# Fitting a minibinder to a pyridoxamine 5'-phosphate oxidase domain

This site asks a small helical protein to meet aromatic rings, charged side chains and stretches of polar backbone all at once. Covering a ring shelters it from water, but covering a polar group carries a cost unless the binder supplies a replacement partner. The target is a pyridoxamine 5'-phosphate oxidase N-terminal domain-containing protein from Nitrososphaerota, and the sequence shown may be one domain of it.

Target sequence: MSQTTITPEIEKLLKGKNFASIATLMKDGSPQVSITWIDYDGTDILINTAEGRLKTNNALRDPRVAIVVSEEGNPYNSVNIRGKVIEQNTTEADEHIDKLAKQYFGLDKYPRQSPDEKRIIFKIKPERVFHMQPPS

Starting binder, 71 residues: RPVSREEVRRYLERFLEEVERVPPEYREPAARWGRAFAATFEAAPEEDMRSLLEDLQEALAFLERLRRDGS

In silico complex, binder last:
């Protein structure tokens, strides 16, 4: 069933320390998929990335994205999301990647690759949502 | 220069080795990350190898910091 609402069950997937696959669009329109940590702020999906990455450059050029998150070890509980990047936030990005490091690994701080690394939060508005659920 | 599937495979192997070297409390989340990378590697076409390498290098550096800071 396709919808635009993030239900409590979907929110559990987005905040449950699962790894997300995100598709972004290359210049020629072909999809490129990468794996990332994922978060949800109660309204929109948050992805933390860095300047210069392929997914970053793709999403800055074309905001259309698709995301799949599956429950760890259970491919029958997954959410497929089509959405658009509606905001790039650099002012809170360092605090956010530290939050994710704590969420995923229990660490207070994310180790930076270099002092010149710039983190970016992509805020993604969900537009189509499909939740594949276990038979019950 | 182009990034080969073989080069990415070597980095994935290094990542999986590092999973065994991090402090025990981090092994389970590190192993989950490794399984996600392995699945992506198996599905990804040759043209995506540079992007996957970028992600693996960042993740490997993260695990190396966990090993160093946790000892």
């Amino acid at each position: 069933m396709s919808q635009t609402t993030i239900t409590p069950e979907i929110e559990k997937l987005l905040k449950g320390k699962n790894f997300a696959s995100i598709a972004t669009l290359m210049k020629d329109g072909s999809p490129q998929v990468s794996i990332t940590w994922i978060d949800y702020d109660g309204t929109d999906i948050l992805i933390n990335t860095a300047e210069g990455r392929l997914k970053t450059n793709n999403a800055l050029r074309d905001p259309r994205v698709a995301i799949v998150v599956s429950e760890e070890g259970n491919p029958y509980n997954s959410v497929n999301i089509r959405g658009k990047v509606i905001e790039q936030n650099t002012t809170e990005a360092d605090e956010h990647i530290d939050k994710l490091a704590k969420q995923y690994f229990g660490l207070d701080k994310y180790p930076r690759q270099s002092p010149d690394e710039k983190r970016i939060i992509f805020k993604i508005k969900p537009e189509r949502v499909f939740h594949m659920q276990p038979p019950s | 220069r182009p990034v080969s599937r073989e080069e990415v495979r070597r980095y994935l192997e290094r990542f999986l080795e590092e999973v065994e070297r991090v402090p025990p409390e981090y092994r389970e989340p590190a192993a989950r990350w490794g399984r996600a990378f392995a699945a992506t590697f198996e599905a990804a076409p040759e043209e995506d190898m540079r992007s996957l390498l970028e992600d693996l290098q960042e993740a490997l550096a993260f695990l190396e910091r966990l090993r160093r800071d946790g000892s």

Every structure and binding outcome here is a computed prediction, not a measurement. Each variant puts one mutation into the working design, meaning the best binder so far, and is compared with it.

## Variant 1: A44F

Q: Binder A44 lies in the loop before helix 3 and has no lasting contact with the target. How would you rate A44F for predicted binding?

A: Very harmful, most likely. The model can no longer place the binder with confidence. A bulky ring may disturb the loop or its approach to the target, but there are no reliable contacts to test that idea. The mutation is dropped.

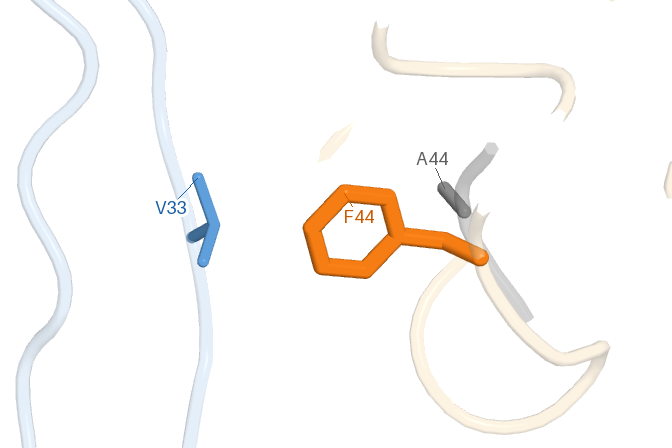
A44F near target V33, with the old side chain in gray, the new one in orange and target residues in blue. These views use one predicted model apiece and draw its polar contacts as dashes; some don't hold up in repeat predictions, and the text doesn't count them.

## Variant 2: W33Q

Q: Binder W33, on helix 2, rests against target F19, W37 and F105. Could W33Q cost the binder some of its predicted grip?

A: Yes, the modelled grip loosens, and the binder's position becomes uncertain. Glutamine is smaller and more polar, so it probably cannot replace tryptophan among these rings in the starting design. W33 stays.

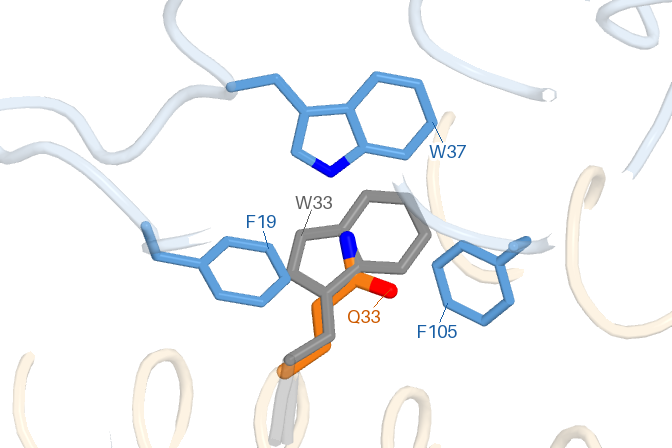
W33Q with target F19, W37 and F105.

## Variant 3: E58A

Q: Binder E58, on helix 3, forms salt bridges with target R53 and R119, hydrogen-bonds to Y110, leans on Q113 and lies near the like-charged E117. True or false: the E58A variant is predicted to bind less tightly than the working design.

A: False; predicted binding is roughly equal. Alanine only grazes target R53 and Q113. Perhaps the glutamate's attractions are offset by repulsion from E117 and the cost of shedding water. A tie is not adopted, so E58 remains.

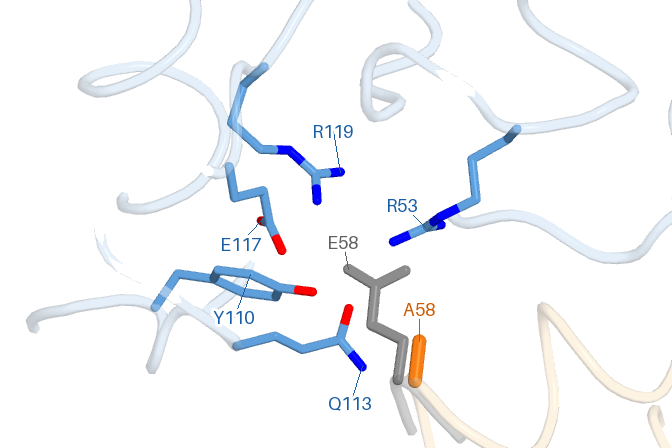
E58A with target R53, Y110, Q113, E117 and R119.

## Variant 4: W33V

Q: Binder W33 still sits against target F19, W37 and F105. Can you tell me whether W33V improves or worsens predicted binding?

A: It worsens it greatly, leaving no trustworthy model of the complex. Valine is nonpolar but short, and its branched shape suits helices poorly. Together with the glutamine result, this suggests that the starting design needs tryptophan's broad surface here. W33 is retained.

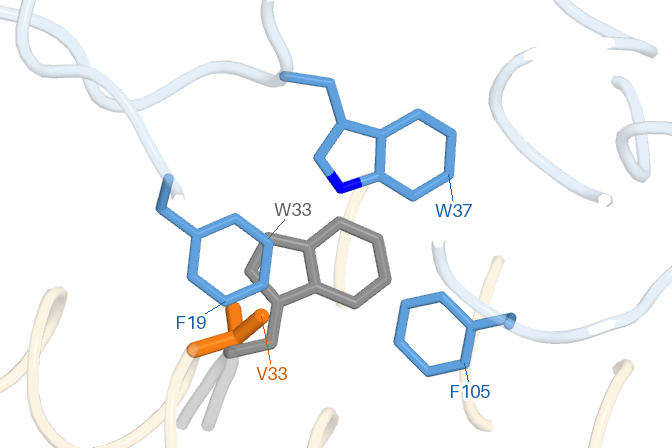
W33V with target F19, W37 and F105.

## Variant 5: D48S

Q: Binder D48, early in helix 3, only brushes target Q32 and V33. Is the D48S variant a stronger binder in the model?

A: Yes, it is predicted to be stronger. Serine nestles against target V33 and hydrogen-bonds to its backbone. A small, neutral hydroxyl probably suits this strand better than a carboxylate, which is costly to bury and cannot donate a hydrogen bond.

Other contacts shift too. Binder T40 gains a hydrogen bond to target S21, and binder E47 gains a backbone hydrogen bond to target Q32, while binder S51 loses its bond to Q32. Binder W33 leaves target W37 and F105 for I35. D48S enters the working design.

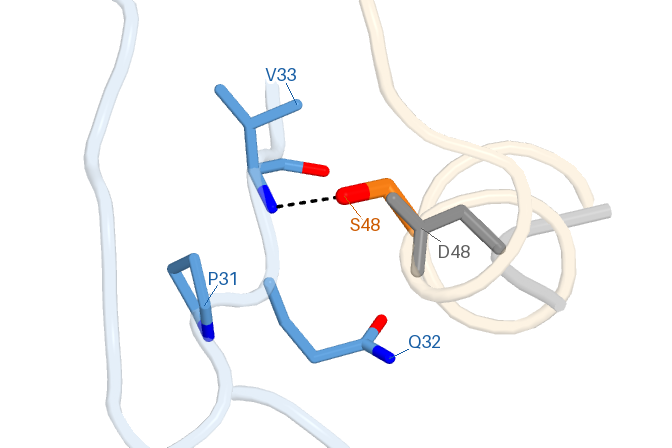
D48S with target P31, Q32 and V33.

## Variant 6: P29A

Q: Binder P29, on helix 2, lies against target F105. If you tried P29A, what outcome for binding would you anticipate?

A: Essentially no predicted change. Alanine also meets target F105, though binder E54 loses its packing against target L54. Either small nonpolar residue seems adequate in this setting, and the working design keeps P29.

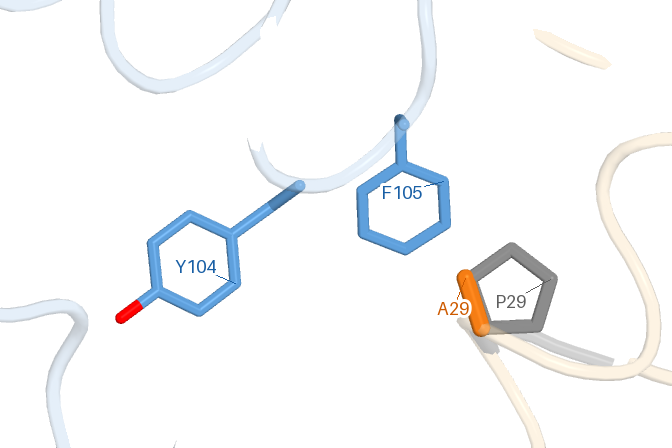
P29A with target Y104 and F105.

## Variant 7: E54D

Q: Binder E54, on helix 3, lies along target R53 and L54 and hydrogen-bonds to the L54 backbone. Rate E54D for its expected effect on binding.

A: Harmful, most likely. Aspartate scarcely reaches target L54, and binder D55 loses its hydrogen bond to target S34. The charge is unchanged, so the shorter reach is the likely problem. E54 stays.

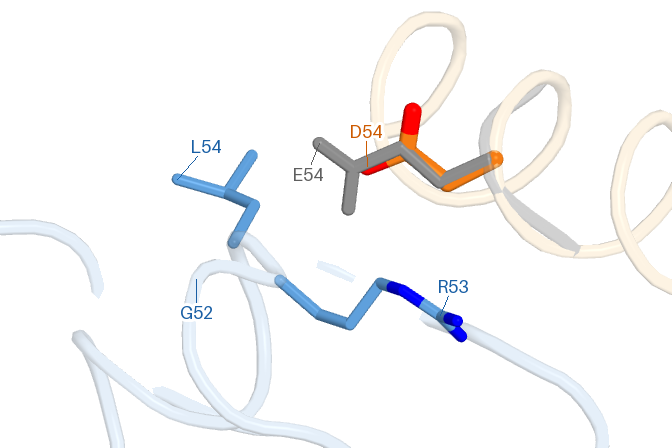
E54D with target G52, R53 and L54.

## Variant 8: D55H

Q: Binder D55, on helix 3, fits against target S34 and I35, hydrogen-bonds to S34 and the I35 backbone, and forms a salt bridge with K55. Could D55H cost some of the modelled grip?

A: Yes, the predicted grip loosens. Histidine keeps the packing and the backbone bond but gives up the S34 hydrogen bond and the salt bridge. Binder R50 and E54 also lose contacts around target R53 and L54. A larger, mostly neutral ring appears to fit this polar spot poorly, and it is set aside.

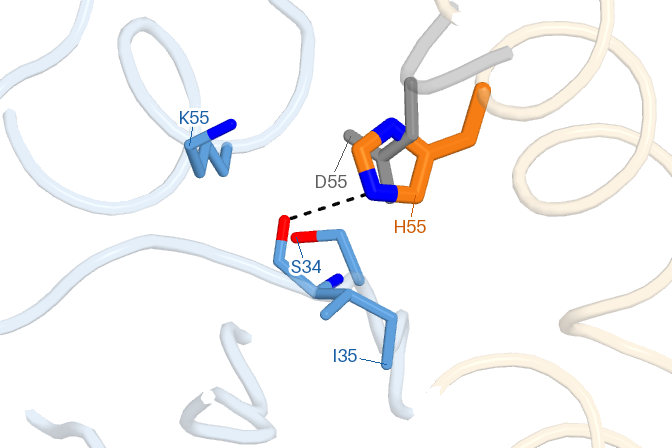
D55H with target S34, I35 and K55.

## Variant 9: S51L

Q: Binder S51, on helix 3, makes only glancing contact with target Q32, V33, S34, L54 and K55. True or false: S51L is expected to bind less tightly than the working design.

A: True, it is predicted to bind less tightly. Leucine presses against target Q32, S34, L54 and K55, but binder D55 loses its hydrogen bond to S34. The added bulk probably crowds a largely polar neighborhood. S51 remains.

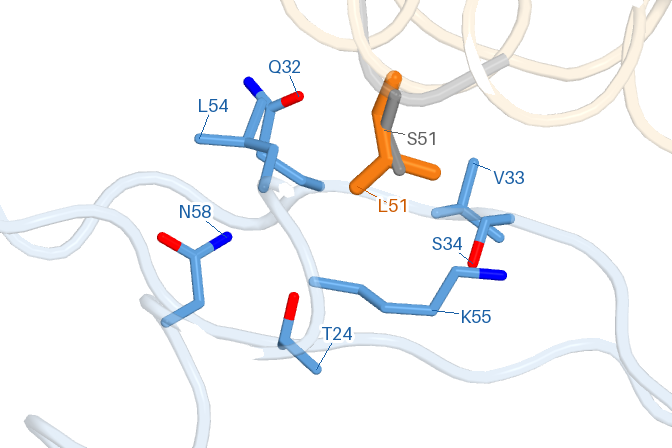
S51L with nearby target residues, including Q32, S34, L54 and K55.

## Variant 10: W33Q

Q: With D48S in place, binder W33 touches target F19 and I35. Does W33Q improve or worsen predicted binding in this setting?

A: Neither; it looks neutral in the model. Glutamine keeps contact with target F19, and binder L63 gains contact with target F105. Tryptophan has already moved off target W37 and F105, so it may have less to lose than in the starting design. The working design keeps W33.

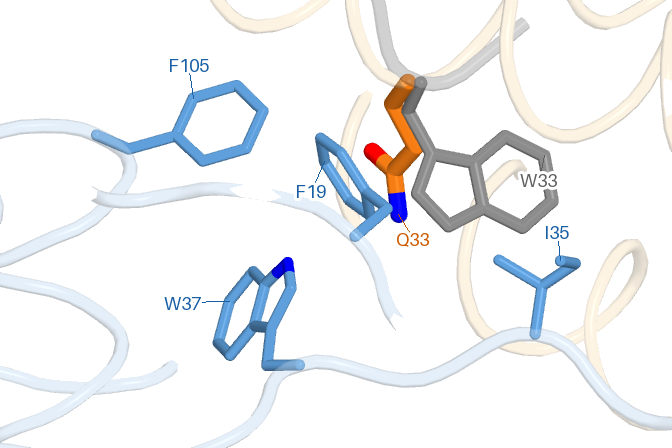
W33Q with target F19, I35, W37 and F105.

## Variant 11: R50A

Q: Binder R50, on helix 3, leans against target L54. Is the R50A variant predicted to be a stronger binder?

A: No, it is expected to bind about as well. Alanine makes only faint contact with target L54, which suggests that the arginine's packing contributes little. The mutation is not adopted.

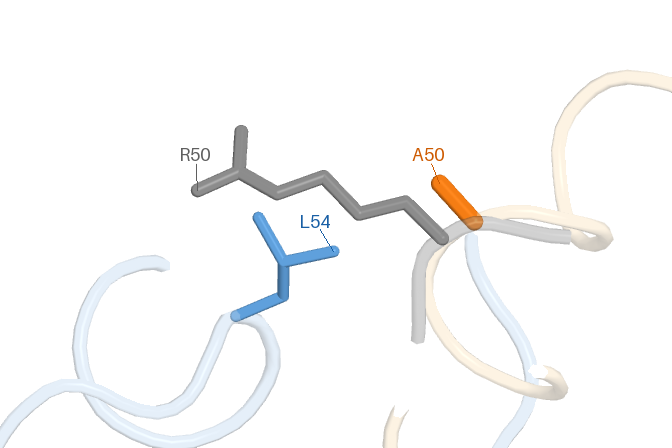
R50A with target L54.

## Variant 12: L66F

Q: Binder L66, late in helix 3, fits against target F105 and L107. What would you anticipate for binding from L66F?

A: A predicted decline. Phenylalanine keeps target L107 but loses F105, and farther away binder D55 loses its hydrogen bond to target S34. The rigid ring may fit less snugly than leucine and nudge the helix out of position. L66 stays.

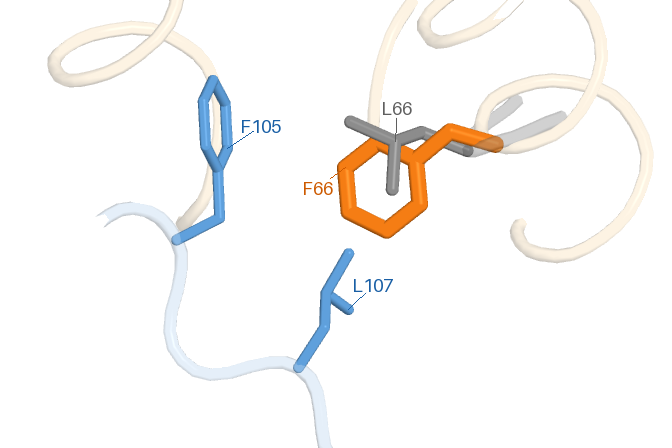
L66F with target F105 and L107.

## Variant 13: A44F

Q: In the present working design, the binder's loop residue A44 just grazes target V33. How would you rate A44F for predicted binding now?

A: Neutral, most likely. The ring settles against target V33, and binder S51 gains hydrogen bonds with target Q32 and S34. However, binder S48 loses both its packing and its hydrogen bond with V33. Gains and losses seem to cancel, so a mutation that badly hurts the starting design is tolerated here. It is not carried forward.

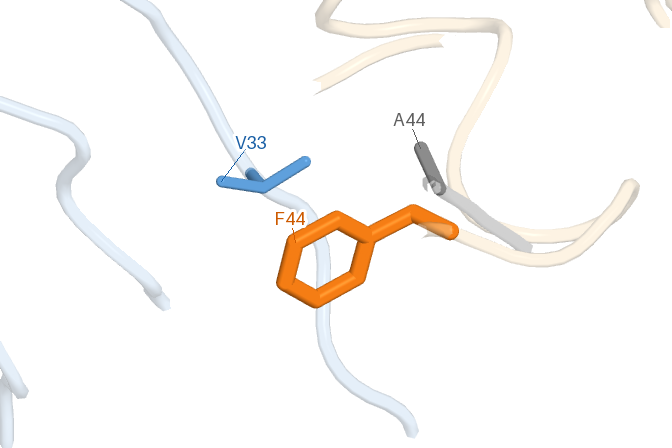
A44F with target V33.

## Variant 14: R65G

Q: Binder R65, on helix 3, rests on target P111 and hydrogen-bonds to the R112 backbone. Could R65G weaken the predicted grip?

A: No, the modelled grip stays about as before. Glycine loses the hydrogen bond and hardly meets target P111. Contacts from a long, flexible side chain may be worth little at this end of the interface. The working design retains R65.

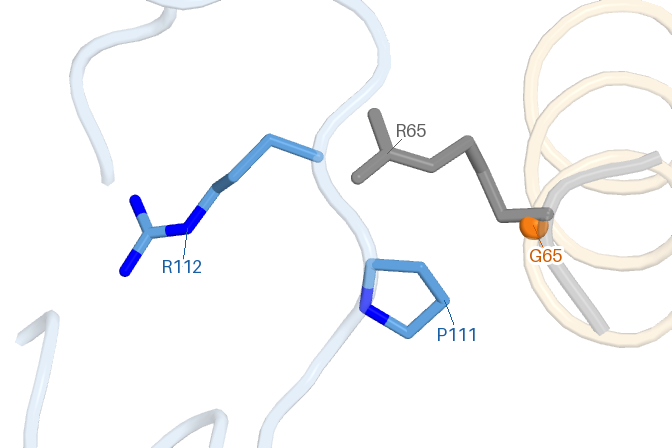
R65G with target P111 and R112.

## Variant 15: E47N

Q: Binder E47, early in helix 3, makes a backbone hydrogen bond to target Q32. True or false: E47N is predicted to bind less tightly than the working design.

A: False; it is predicted to bind more tightly. Asparagine keeps that bond and adds hydrogen bonds to target S30 and the P31 backbone. Its short amide can donate as well as accept, which probably suits this strand better than glutamate does. E47N joins D48S in the working design.

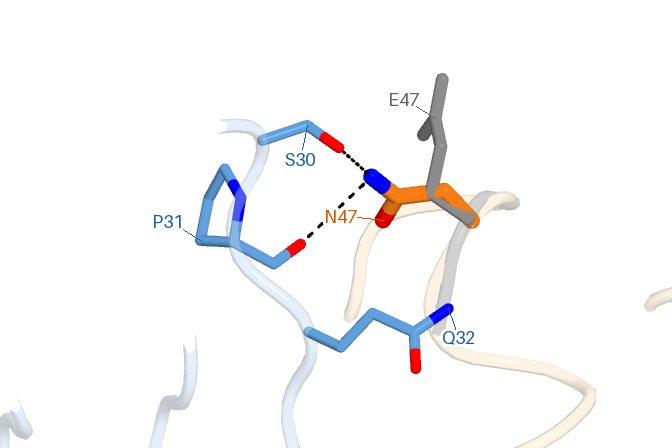
E47N with target S30, P31 and Q32.

## Variant 16: D55E

Q: Binder D55 still packs and hydrogen-bonds with target S34 and I35 and pairs with K55. Can you tell me whether D55E improves or worsens modelled binding?

A: It worsens the prediction. Glutamate keeps the salt bridge and still touches S34, but loses the hydrogen bonds and the I35 contact. Binder R32, R50 and Q57 also lose contacts with target F19, L54 and Q113, respectively. Histidine and glutamate both forfeit the S34 bond, so aspartate's geometry seems to matter beyond its charge. D55 stays.

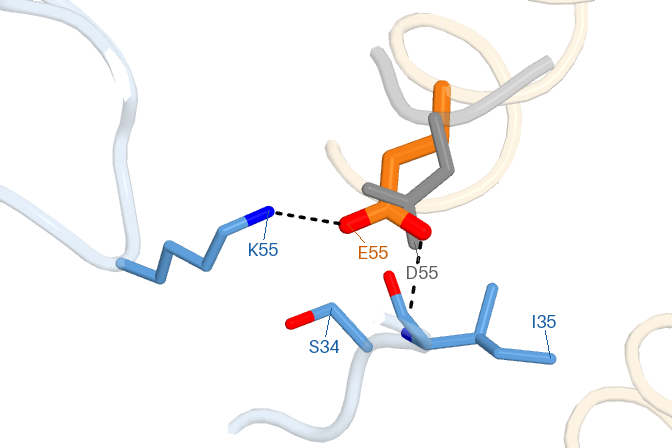
D55E with target S34, I35 and K55.

## Variant 17: P29A

Q: Binder P29 still lies against target F105, now in a design carrying both D48S and E47N. Is the P29A variant a stronger binder in the model?

A: Yes, it is predicted to be stronger. Alanine keeps the F105 contact, while binder W33 moves from target I35 back to W37 and F105. Binder T40 trades its bond to target S21 for packing against I35, and binder R32 leaves target F19.

Removing proline may let helix 2 settle differently, although the contacts do not explain why this helps only once E47N is present. P29A is carried forward.

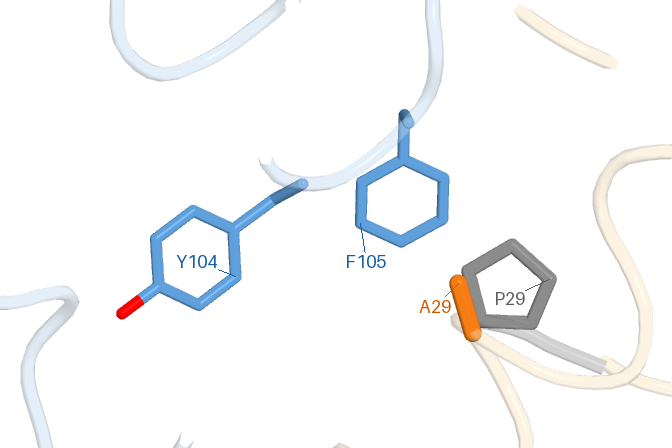
P29A with target Y104 and F105.

## Variant 18: D69E

Q: Binder D69, at the end of helix 3, has no persistent contact with the target. What outcome for binding would you anticipate from D69E?

A: Essentially no predicted change. Glutamate also stays clear of the target, so the extra length presumably has nothing to act on. D69 remains.

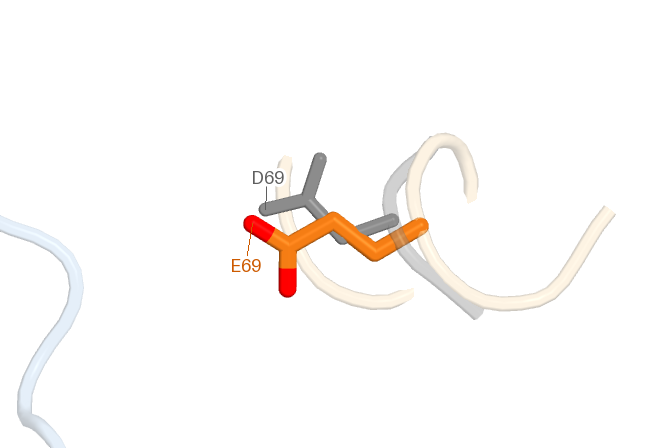
D69E, with no target residue close enough to be drawn.

## The resulting design

The best design carries P29A, E47N and D48S. Its interface is modelled with confidence, and it is predicted to bind far better than the starting binder.

Final sequence: RPVSREEVRRYLERFLEEVERVPPEYREAAARWGRAFAATFEAAPENSMRSLLEDLQEALAFLERLRRDGS

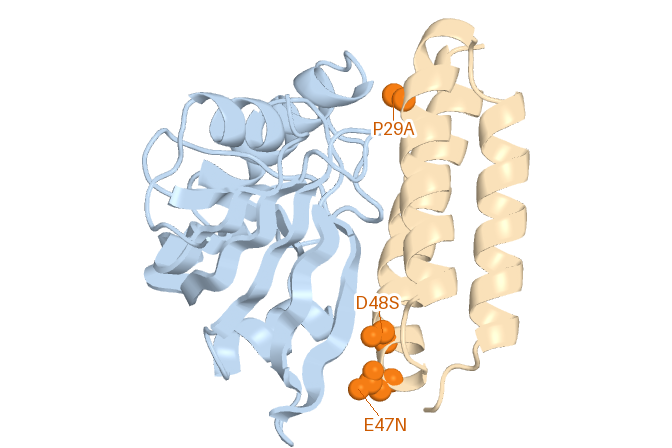
The whole final complex, with the target in pale blue, the binder in pale orange and side chains that differ from the start as orange spheres.

## What this target wants from a binder

The predictions favor nonpolar cover for the target's aromatic patch. Binder W33 meets target F19, W37 and F105, and leucine does better than phenylalanine at binder position 66. Binder Y26, A30, F62 and L63 also contact F105, though their importance is untested. Alanine at binder position 29 is favored once N47 and S48 are present.

Along the target strand from S30 to I35, the predictions favor compact polar side chains: asparagine at binder position 47, serine at 48 and 51, and aspartate at 55. Every variant that loses the bond between binder D55 and target S34 is predicted to bind less well. Binder position 54 prefers the reach of glutamate toward target R53 and L54. By contrast, binder R50, E58 and R65 can each be trimmed with little predicted effect.

The models argue against bulk at binder positions 51, 55 and 66 and against shortening E54. Shrinking W33 or enlarging A44 is risky, since each hurts the starting design and is at best neutral after D48S. A mutation's predicted value depends on the design it enters, so it is worth retesting when the interface shifts.